Designing a nanobody against a bacterial polyketide cyclase

Target sequence: MTEPNGHHPLKSLAQSGSCQFTTRTPTIERQRTADEMPRSVHNVDQETLSATLSVAAPAAKVFAVLADPTSHSAIDGTGWIQKCVDLTPLTEVGQIFRMDMYHANHPNGDYKVVNKVDVLDPQRAIGWLTGHEKDDGQLEFGGWSWRYDLVPLGPSETEVTLTYDWSAVPRFRREHIQFPPFGPDHLTNSLHHLAELAG

Starting nanobody, numbered sequentially along the chain: QVQLQESGGGLVQAGGSLRLSCTYSGQISDVDLAGWFRQAPGKERETVATIWIDDGSTQYADAVKGRFTISRDNAKDTVYLEMNSLKPEDTAVYYCASILFPAAPGGKVNWGQGTQVTVSS

Predicted starting complex, target first:
Amino acid sequence: MTEPNGHHPLKSLAQSGSCQFTTRTPTIERQRTADEMPRSVHNVDQETLSATLSVAAPAAKVFAVLADPTSHSAIDGTGWIQKCVDLTPLTEVGQIFRMDMYHANHPNGDYKVVNKVDVLDPQRAIGWLTGHEKDDGQLEFGGWSWRYDLVPLGPSETEVTLTYDWSAVPRFRREHIQFPPFGPDHLTNSLHHLAELAG
Amino acid sequence: QVQLQESGGGLVQAGGSLRLSCTYSGQISDVDLAGWFRQAPGKERETVATIWIDDGSTQYADAVKGRFTISRDNAKDTVYLEMNSLKPEDTAVYYCASILFPAAPGGKVNWGQGTQVTVSS
Repeated sequence: MTEPNGHHPLKSLAQSGSCQFTTRTPTIERQRTADEMPRSVHNVDQETLSATLSVAAPAAKVFAVLADPTSHSAIDGTGWIQKCVDLTPLTEVGQIFRMDMYHANHPNGDYKVVNKVDVLDPQRAIGWLTGHEKDDGQLEFGGWSWRYDLVPLGPSETEVTLTYDWSAVPRFRREHIQFPPFGPDHLTNSLHHLAELAG
Repeated sequence: QVQLQESGGGLVQAGGSLRLSCTYSGQISDVDLAGWFRQAPGKERETVATIWIDDGSTQYADAVKGRFTISRDNAKDTVYLEMNSLKPEDTAVYYCASILFPAAPGGKVNWGQGTQVTVSS
């Protein structure tokens, strides 16, 4: 396994003496570190989670699948994404796309999300922020983001890294909602689904 | 842990009015969205009205628009449902709920215990 984080992650962000690498509970990484205490040894810890997979397809093809929001329910695979409300391909930062969702913990199961593209570098990266639309039309983003990074390894091979980053989620929400809200295999499963769609 | 208590249900004749209250044991400013839901016998629970706690904006089910009003009083940690022009079809157990960040998958929902509203013809 050649984790791109040969030294545990980080990322771009993490480094300081505050935060180090992952925690022991979750799995794709463990749940948060056992301590949520402020410590100088906690670098940017446990506010991001990544998985990487080599996909047997050119970067252009992988990117096209990701930029088609109608494909997202098949990538996710959990049954949460029911349908894409907006059918327009993703072509620019700031573009909004909406999904109808289902999760049993919502009052009637159904809920809606809004996504705003925050990274789009054709064939290299695409990512978005997730939130909801209030009844007066104002958008509020929750502080987590999804990002795919693509590195061509050859004409028909692309290394894809999927990153979930919840570093901007306000403290009171993190005290009451689990982040990440999904099980340890979700990122890897999504990458395998993407590989199937792009292949 | 937030707990919710409903009150104000009862029996009323068609055309009448009721006001339901839902009081939160914690601060209501700690939730993003509150709402009223109802379940009639033999039917699935349905949304009646919701309100965003920070700015007061609201959404209503079509069946109650123009007749019901949801509101909140953040100083009393209470959400209200004013129900006017009641119809027998409004007969149900009414539940209040609070939702912390609805866009999160499985966002946290807390439910009250329910209060019966019966509208007689």

All structures here are modeled, and every verdict on binding is a prediction from a computed interface score, not a measurement.

1. What does L33I do in CDR1? The candidate is predicted to bind worse than the parent, meaning the best design so far, and is dropped. Binder Leu33 has no steady target contact, and the isoleucine version cannot be placed reliably, so contacts do not explain the loss.

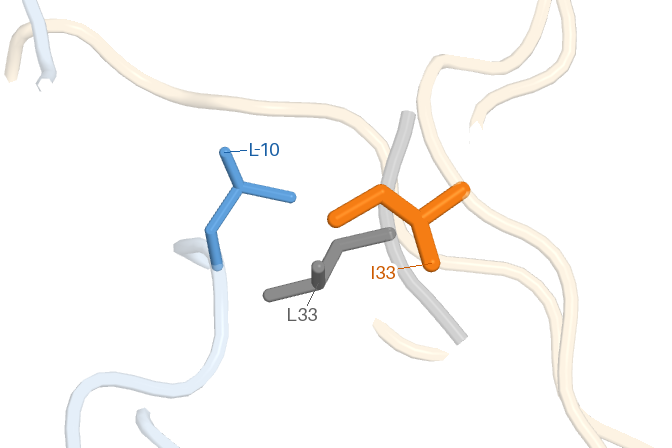
L33I with target Leu10, showing the old side chain in gray, the new in orange and the target in blue. Throughout, dashed lines are the polar contacts of just the one model drawn; a bond that most other predictions lack is treated as absent in the text.

2. How does W52Q fare in CDR2? It is inferior by the score. Binder Trp52 lies against target His132 and Lys134, whereas glutamine leaves the binding mode uncertain. The broad ring probably supplies a surface that a smaller, polar side chain cannot.

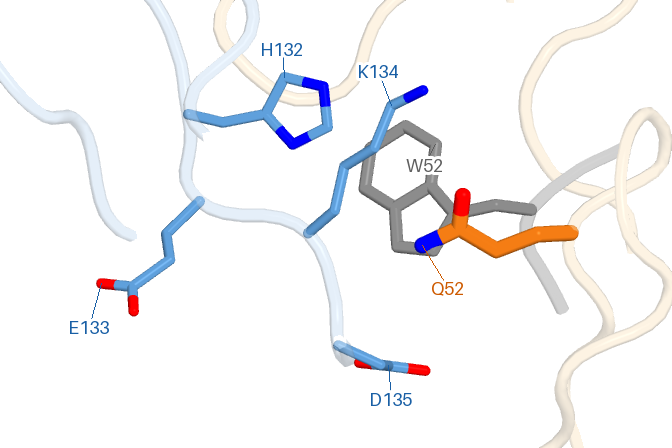
W52Q with target His132, Glu133, Lys134 and Asp135.

3. What follows from T58I in CDR2? The predicted effect is negative. Binder Thr58 only grazes target Asp135, and isoleucine yields no dependable model of the complex. A hydrocarbon may suit this acidic neighbor less than a hydroxyl does.

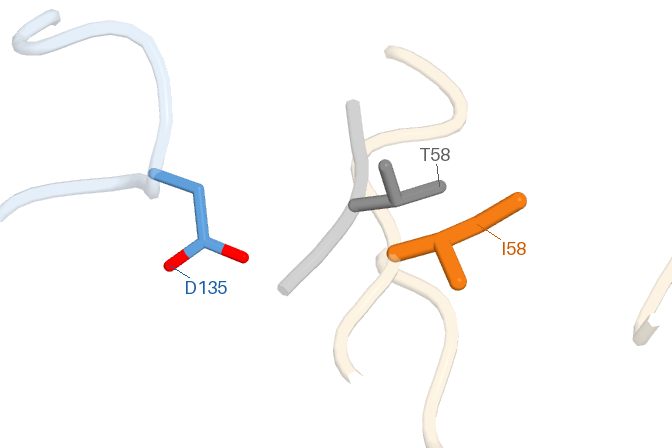
T58I with target Asp135.

4. And T50I, the same exchange elsewhere in CDR2? This candidate is predicted to bind far worse. Binder Thr50 also skims target Asp135, and again isoleucine leaves the complex unresolved. So faint a contact does not account for so large a loss.

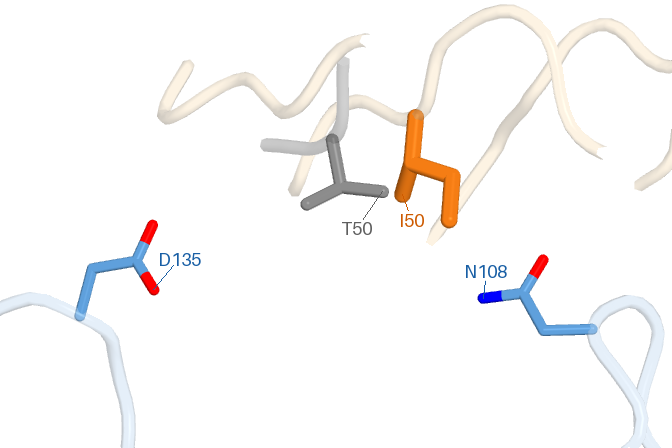
T50I with target Asn108 and Asp135.

5. What comes of I28L+L33A+F101W+A104L? It is far inferior by the score, with no trustworthy placement. In the parent, the two CDR1 residues lack steady target contacts. In CDR3, Phe101 nestles among target residues including His132, Glu140, Trp144 and Arg173, while Ala104 meets target Trp144 and Ile177. Enlarging both may crowd this patch, but no single change can be blamed.

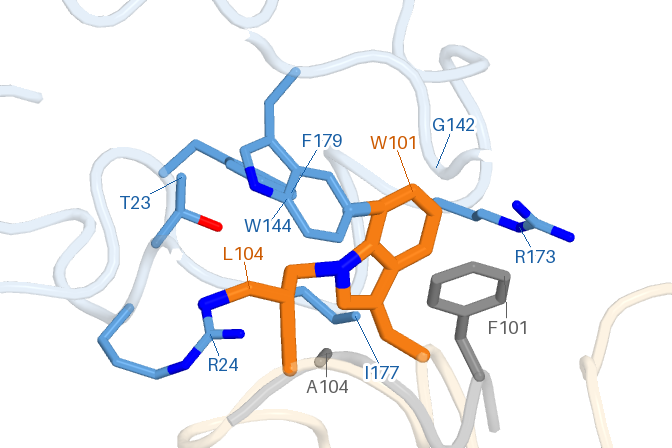
F101W+A104L with target residues including Trp144, Arg173 and Ile177.

6. How does P102I affect the design? Binding is predicted to be worse. In CDR3, Pro102 rests on target His132 and has a backbone hydrogen bond to target His106. Isoleucine gives no convincing arrangement, perhaps because proline's rigid ring helps hold the loop in shape.

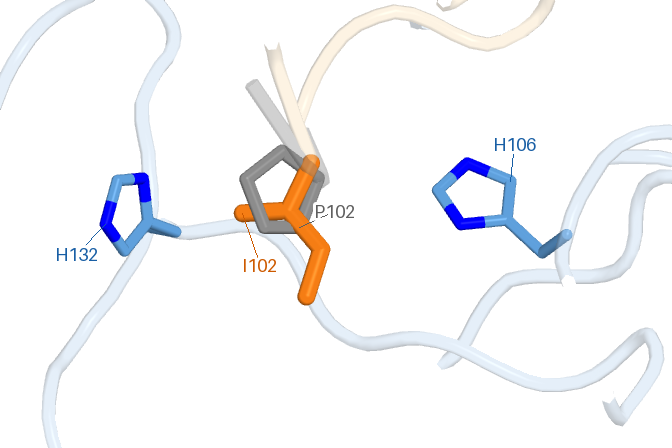
P102I with target His106 and His132.

7. What about V109L in CDR3? Its predicted effect is negative. Binder Val109 joins Phe37, Ile99 and Trp111 around target Pro107, while the leucine version cannot be positioned with confidence. The longer side chain may fit this hydrophobic cluster poorly.

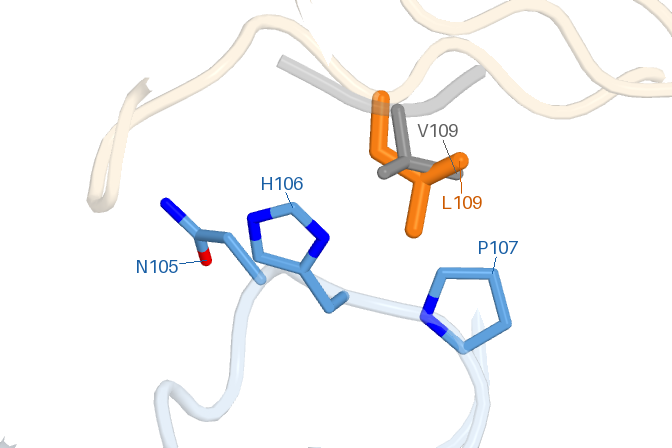
V109L with target Asn105, His106 and Pro107.

8. Does K108L in CDR3 make a difference? The score is about level, so the parent stays. Binder Lys108 touches target His176. Leucine touches both His176 and Ile177, and binder Gln59 gains a hydrogen bond to target Asp135, but binder Ala104 loses Ile177. These shifts may cancel.

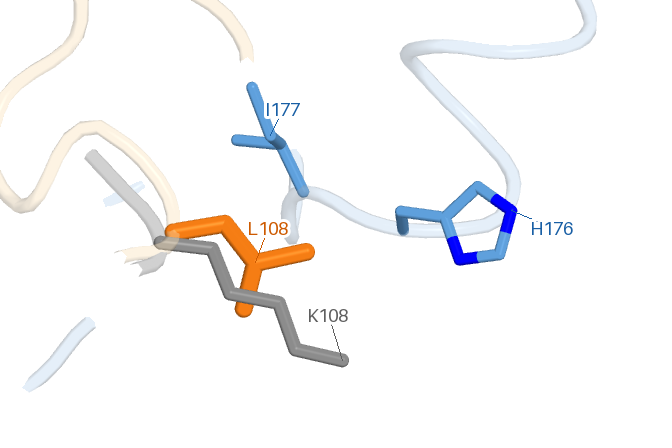
K108L with target His176 and Ile177.

9. Where does Q59H in CDR2 lead? Predicted binding is essentially unchanged, and the change is not kept. Histidine, like glutamine, only brushes target Asp135, so it appears to add little. Elsewhere, binder Lys108 loses contact with target His176.

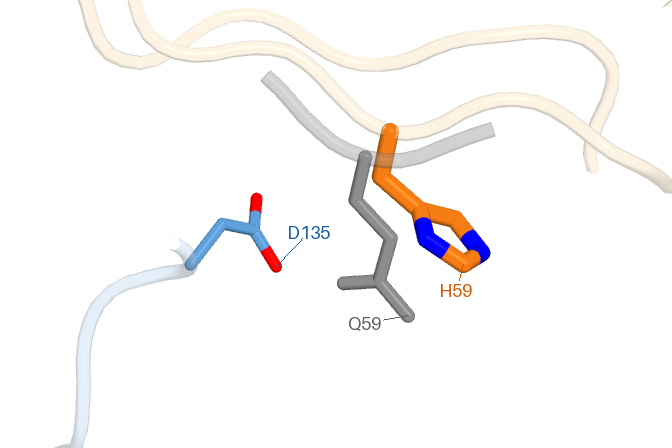
Q59H with target Asp135.

10. How does P105F in CDR3 compare? It roughly ties with the parent, which stays. Phenylalanine keeps proline's contacts with target Trp80, His103 and Pro181 and adds Phe182. Nearby, binder Gly106 gains a backbone hydrogen bond to target Tyr111, but binder Leu100 loses target Arg173 and Ile177, among other shifts. The larger ring seems to redistribute contacts without net benefit.

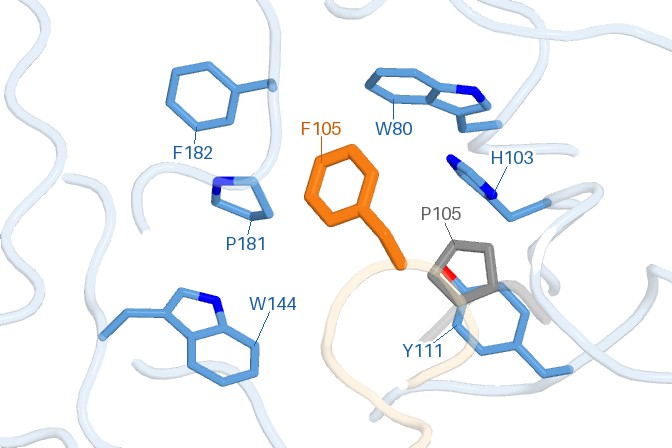
P105F with target residues including Trp80, His103, Pro181 and Phe182.

11. What happens with Q59K in CDR2? The candidate is predicted to bind better and becomes the parent. Lysine lies against target Asp135, which glutamine scarcely reaches. Its length and positive charge plausibly suit this acidic residue, which would also explain why the shorter, mostly neutral histidine makes no difference.

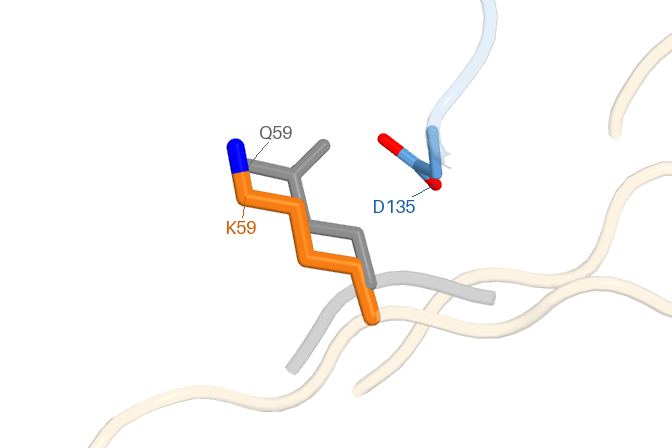
Q59K with target Asp135.

12. What does F101D do in CDR3? It is superior by the score and is carried forward alongside Lys59. Aspartate gives up most of the ring's contacts but still meets target Trp144 and forms a salt bridge with target Arg173. Binder Leu100 gains a backbone hydrogen bond to that arginine and binder Ala103 reaches Trp144, although binder Pro102 loses its bond to target His106. Charge pairing appears to be worth more here than broad aromatic contact.

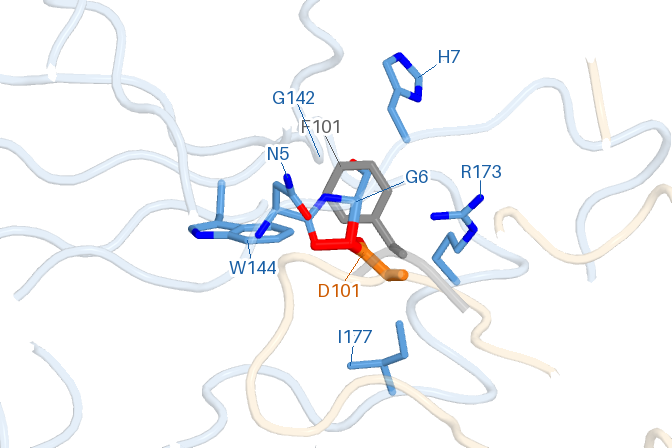
F101D with target residues including Gly142, Trp144, Arg173 and Ile177.

13. How does D30N fare in CDR1? The predicted effect is neutral, and the parent stays. Aspartate and asparagine both sit against target Phe172, suggesting that charge matters little there. Binder Ala104 gains contact with target Trp144, while binder Trp52 loses target Asp135.

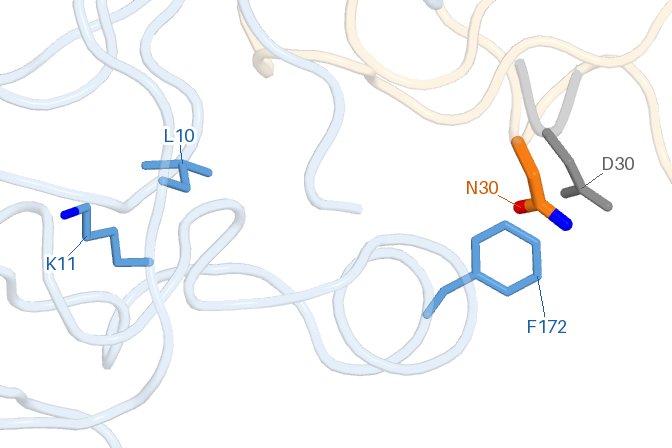
D30N with target Leu10, Lys11 and Phe172.

14. What follows from D101W in CDR3? Binding is predicted to be far worse. Tryptophan touches target Gly142, Trp144, Val169, Arg173 and Ile177, but the salt bridge disappears and the nanobody shifts. Binder Pro102 regains its bond to target His106, yet hydrogen bonds from binder Leu100 to target Arg173 and binder Arg45 to target Pro107 are lost. Missing charge and excess bulk probably both contribute.

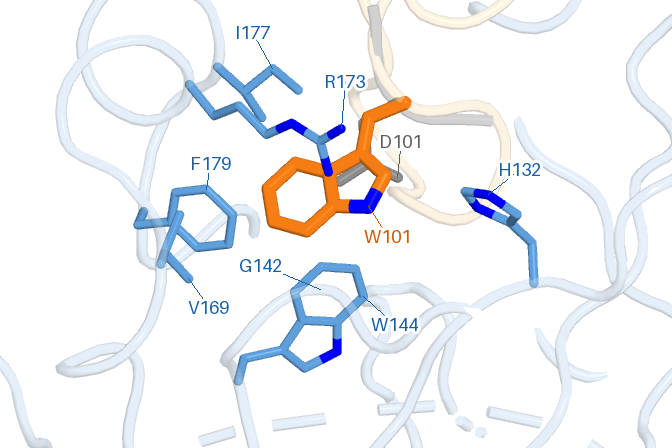
D101W with target residues including Trp144, Val169 and Arg173.

15. What about D55W+D101L+A103T+G107F? The predicted effect is strongly negative, and no reliable complex emerges. Salt bridges from binder Asp55 to target Lys134 and binder Asp101 to target Arg173 are no longer possible. Bulk is also added at binder Ala103, which fits against target Gly131, His132 and Trp144, and at binder Gly107, near target Ile177. Lost charge pairing is a plausible cause, but none of these changes is tested alone.

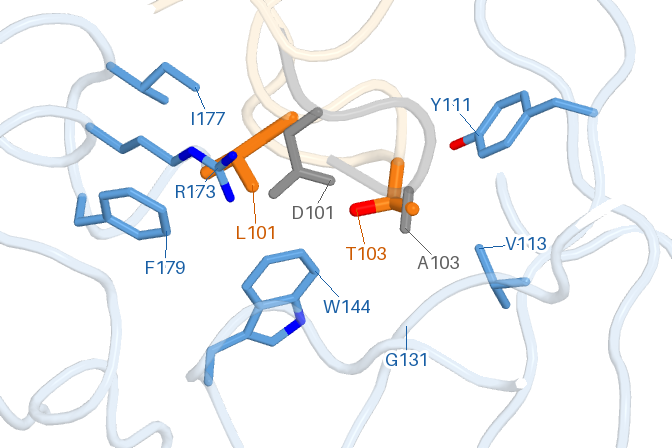
D101L+A103T with target residues including Gly131, Trp144 and Arg173.

16. How does S29L+D30N+A104Y+K108A compare? It is superior by the score, and all four changes are kept. In CDR3, Ala104 has a backbone hydrogen bond to target His106. Tyrosine instead spreads across target Ile177, Gln178, Phe179 and Pro181 and hydrogen bonds to the Gln178 backbone. Binder Ala108 settles against Ile177, which lysine only grazes. In CDR1, Asn30 retains target Phe172 and adds a backbone hydrogen bond to target Arg173, while position 29 makes no steady contact before or after. The nanobody shifts, losing contacts from its Trp52, Leu100 and Pro105 to target Asp135, His176 and His103, respectively. Tyrosine is a tempting explanation, but the gain belongs to the combination.

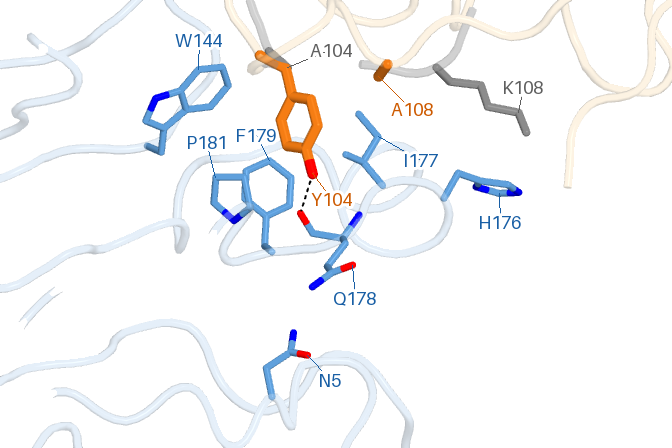
A104Y+K108A with target residues including Ile177, Gln178, Phe179 and Pro181.

The best design carries S29L+D30N+Q59K+F101D+A104Y+K108A. Its interface is modeled with confidence, and it is predicted to bind far better than the starting nanobody.

Final sequence: QVQLQESGGGLVQAGGSLRLSCTYSGQILNVDLAGWFRQAPGKERETVATIWIDDGSTKYADAVKGRFTISRDNAKDTVYLEMNSLKPEDTAVYYCASILDPAYPGGAVNWGQGTQVTVSS

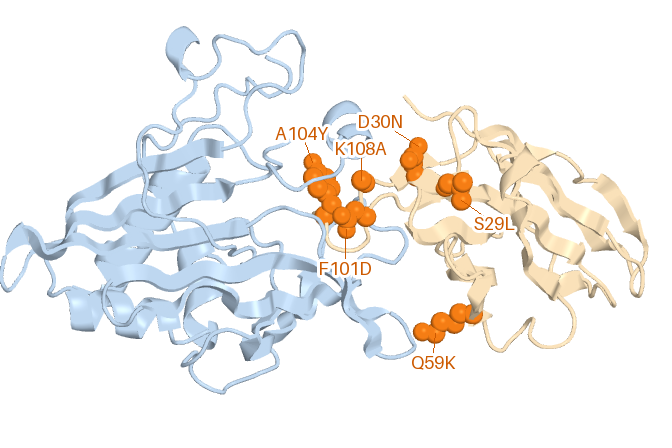
The final complex, with the target pale blue, the binder pale orange and the changed side chains as orange spheres.

For this target, the predictions favor a binder with matching charges: Asp101 and Asp32 for target Arg173, Asp54 and Asp55 for target Lys134, and Lys59 for target Asp135, a salt bridge in the final model. Of these, positions 59 and 101 have the support of single changes.

They also favor keeping the binder's aromatic Trp52 and rigid Pro102 against target His132, and its compact Val109 in the hydrophobic cluster around target Pro107. Binder Tyr104, spanning target Ile177 to Pro181, is favored as part of a combination. The predictions argue against tryptophan at binder position 101 and isoleucine at 33, 50 or 58, while extra hydrophobic contact at 105 or 108 brings no predicted gain by itself.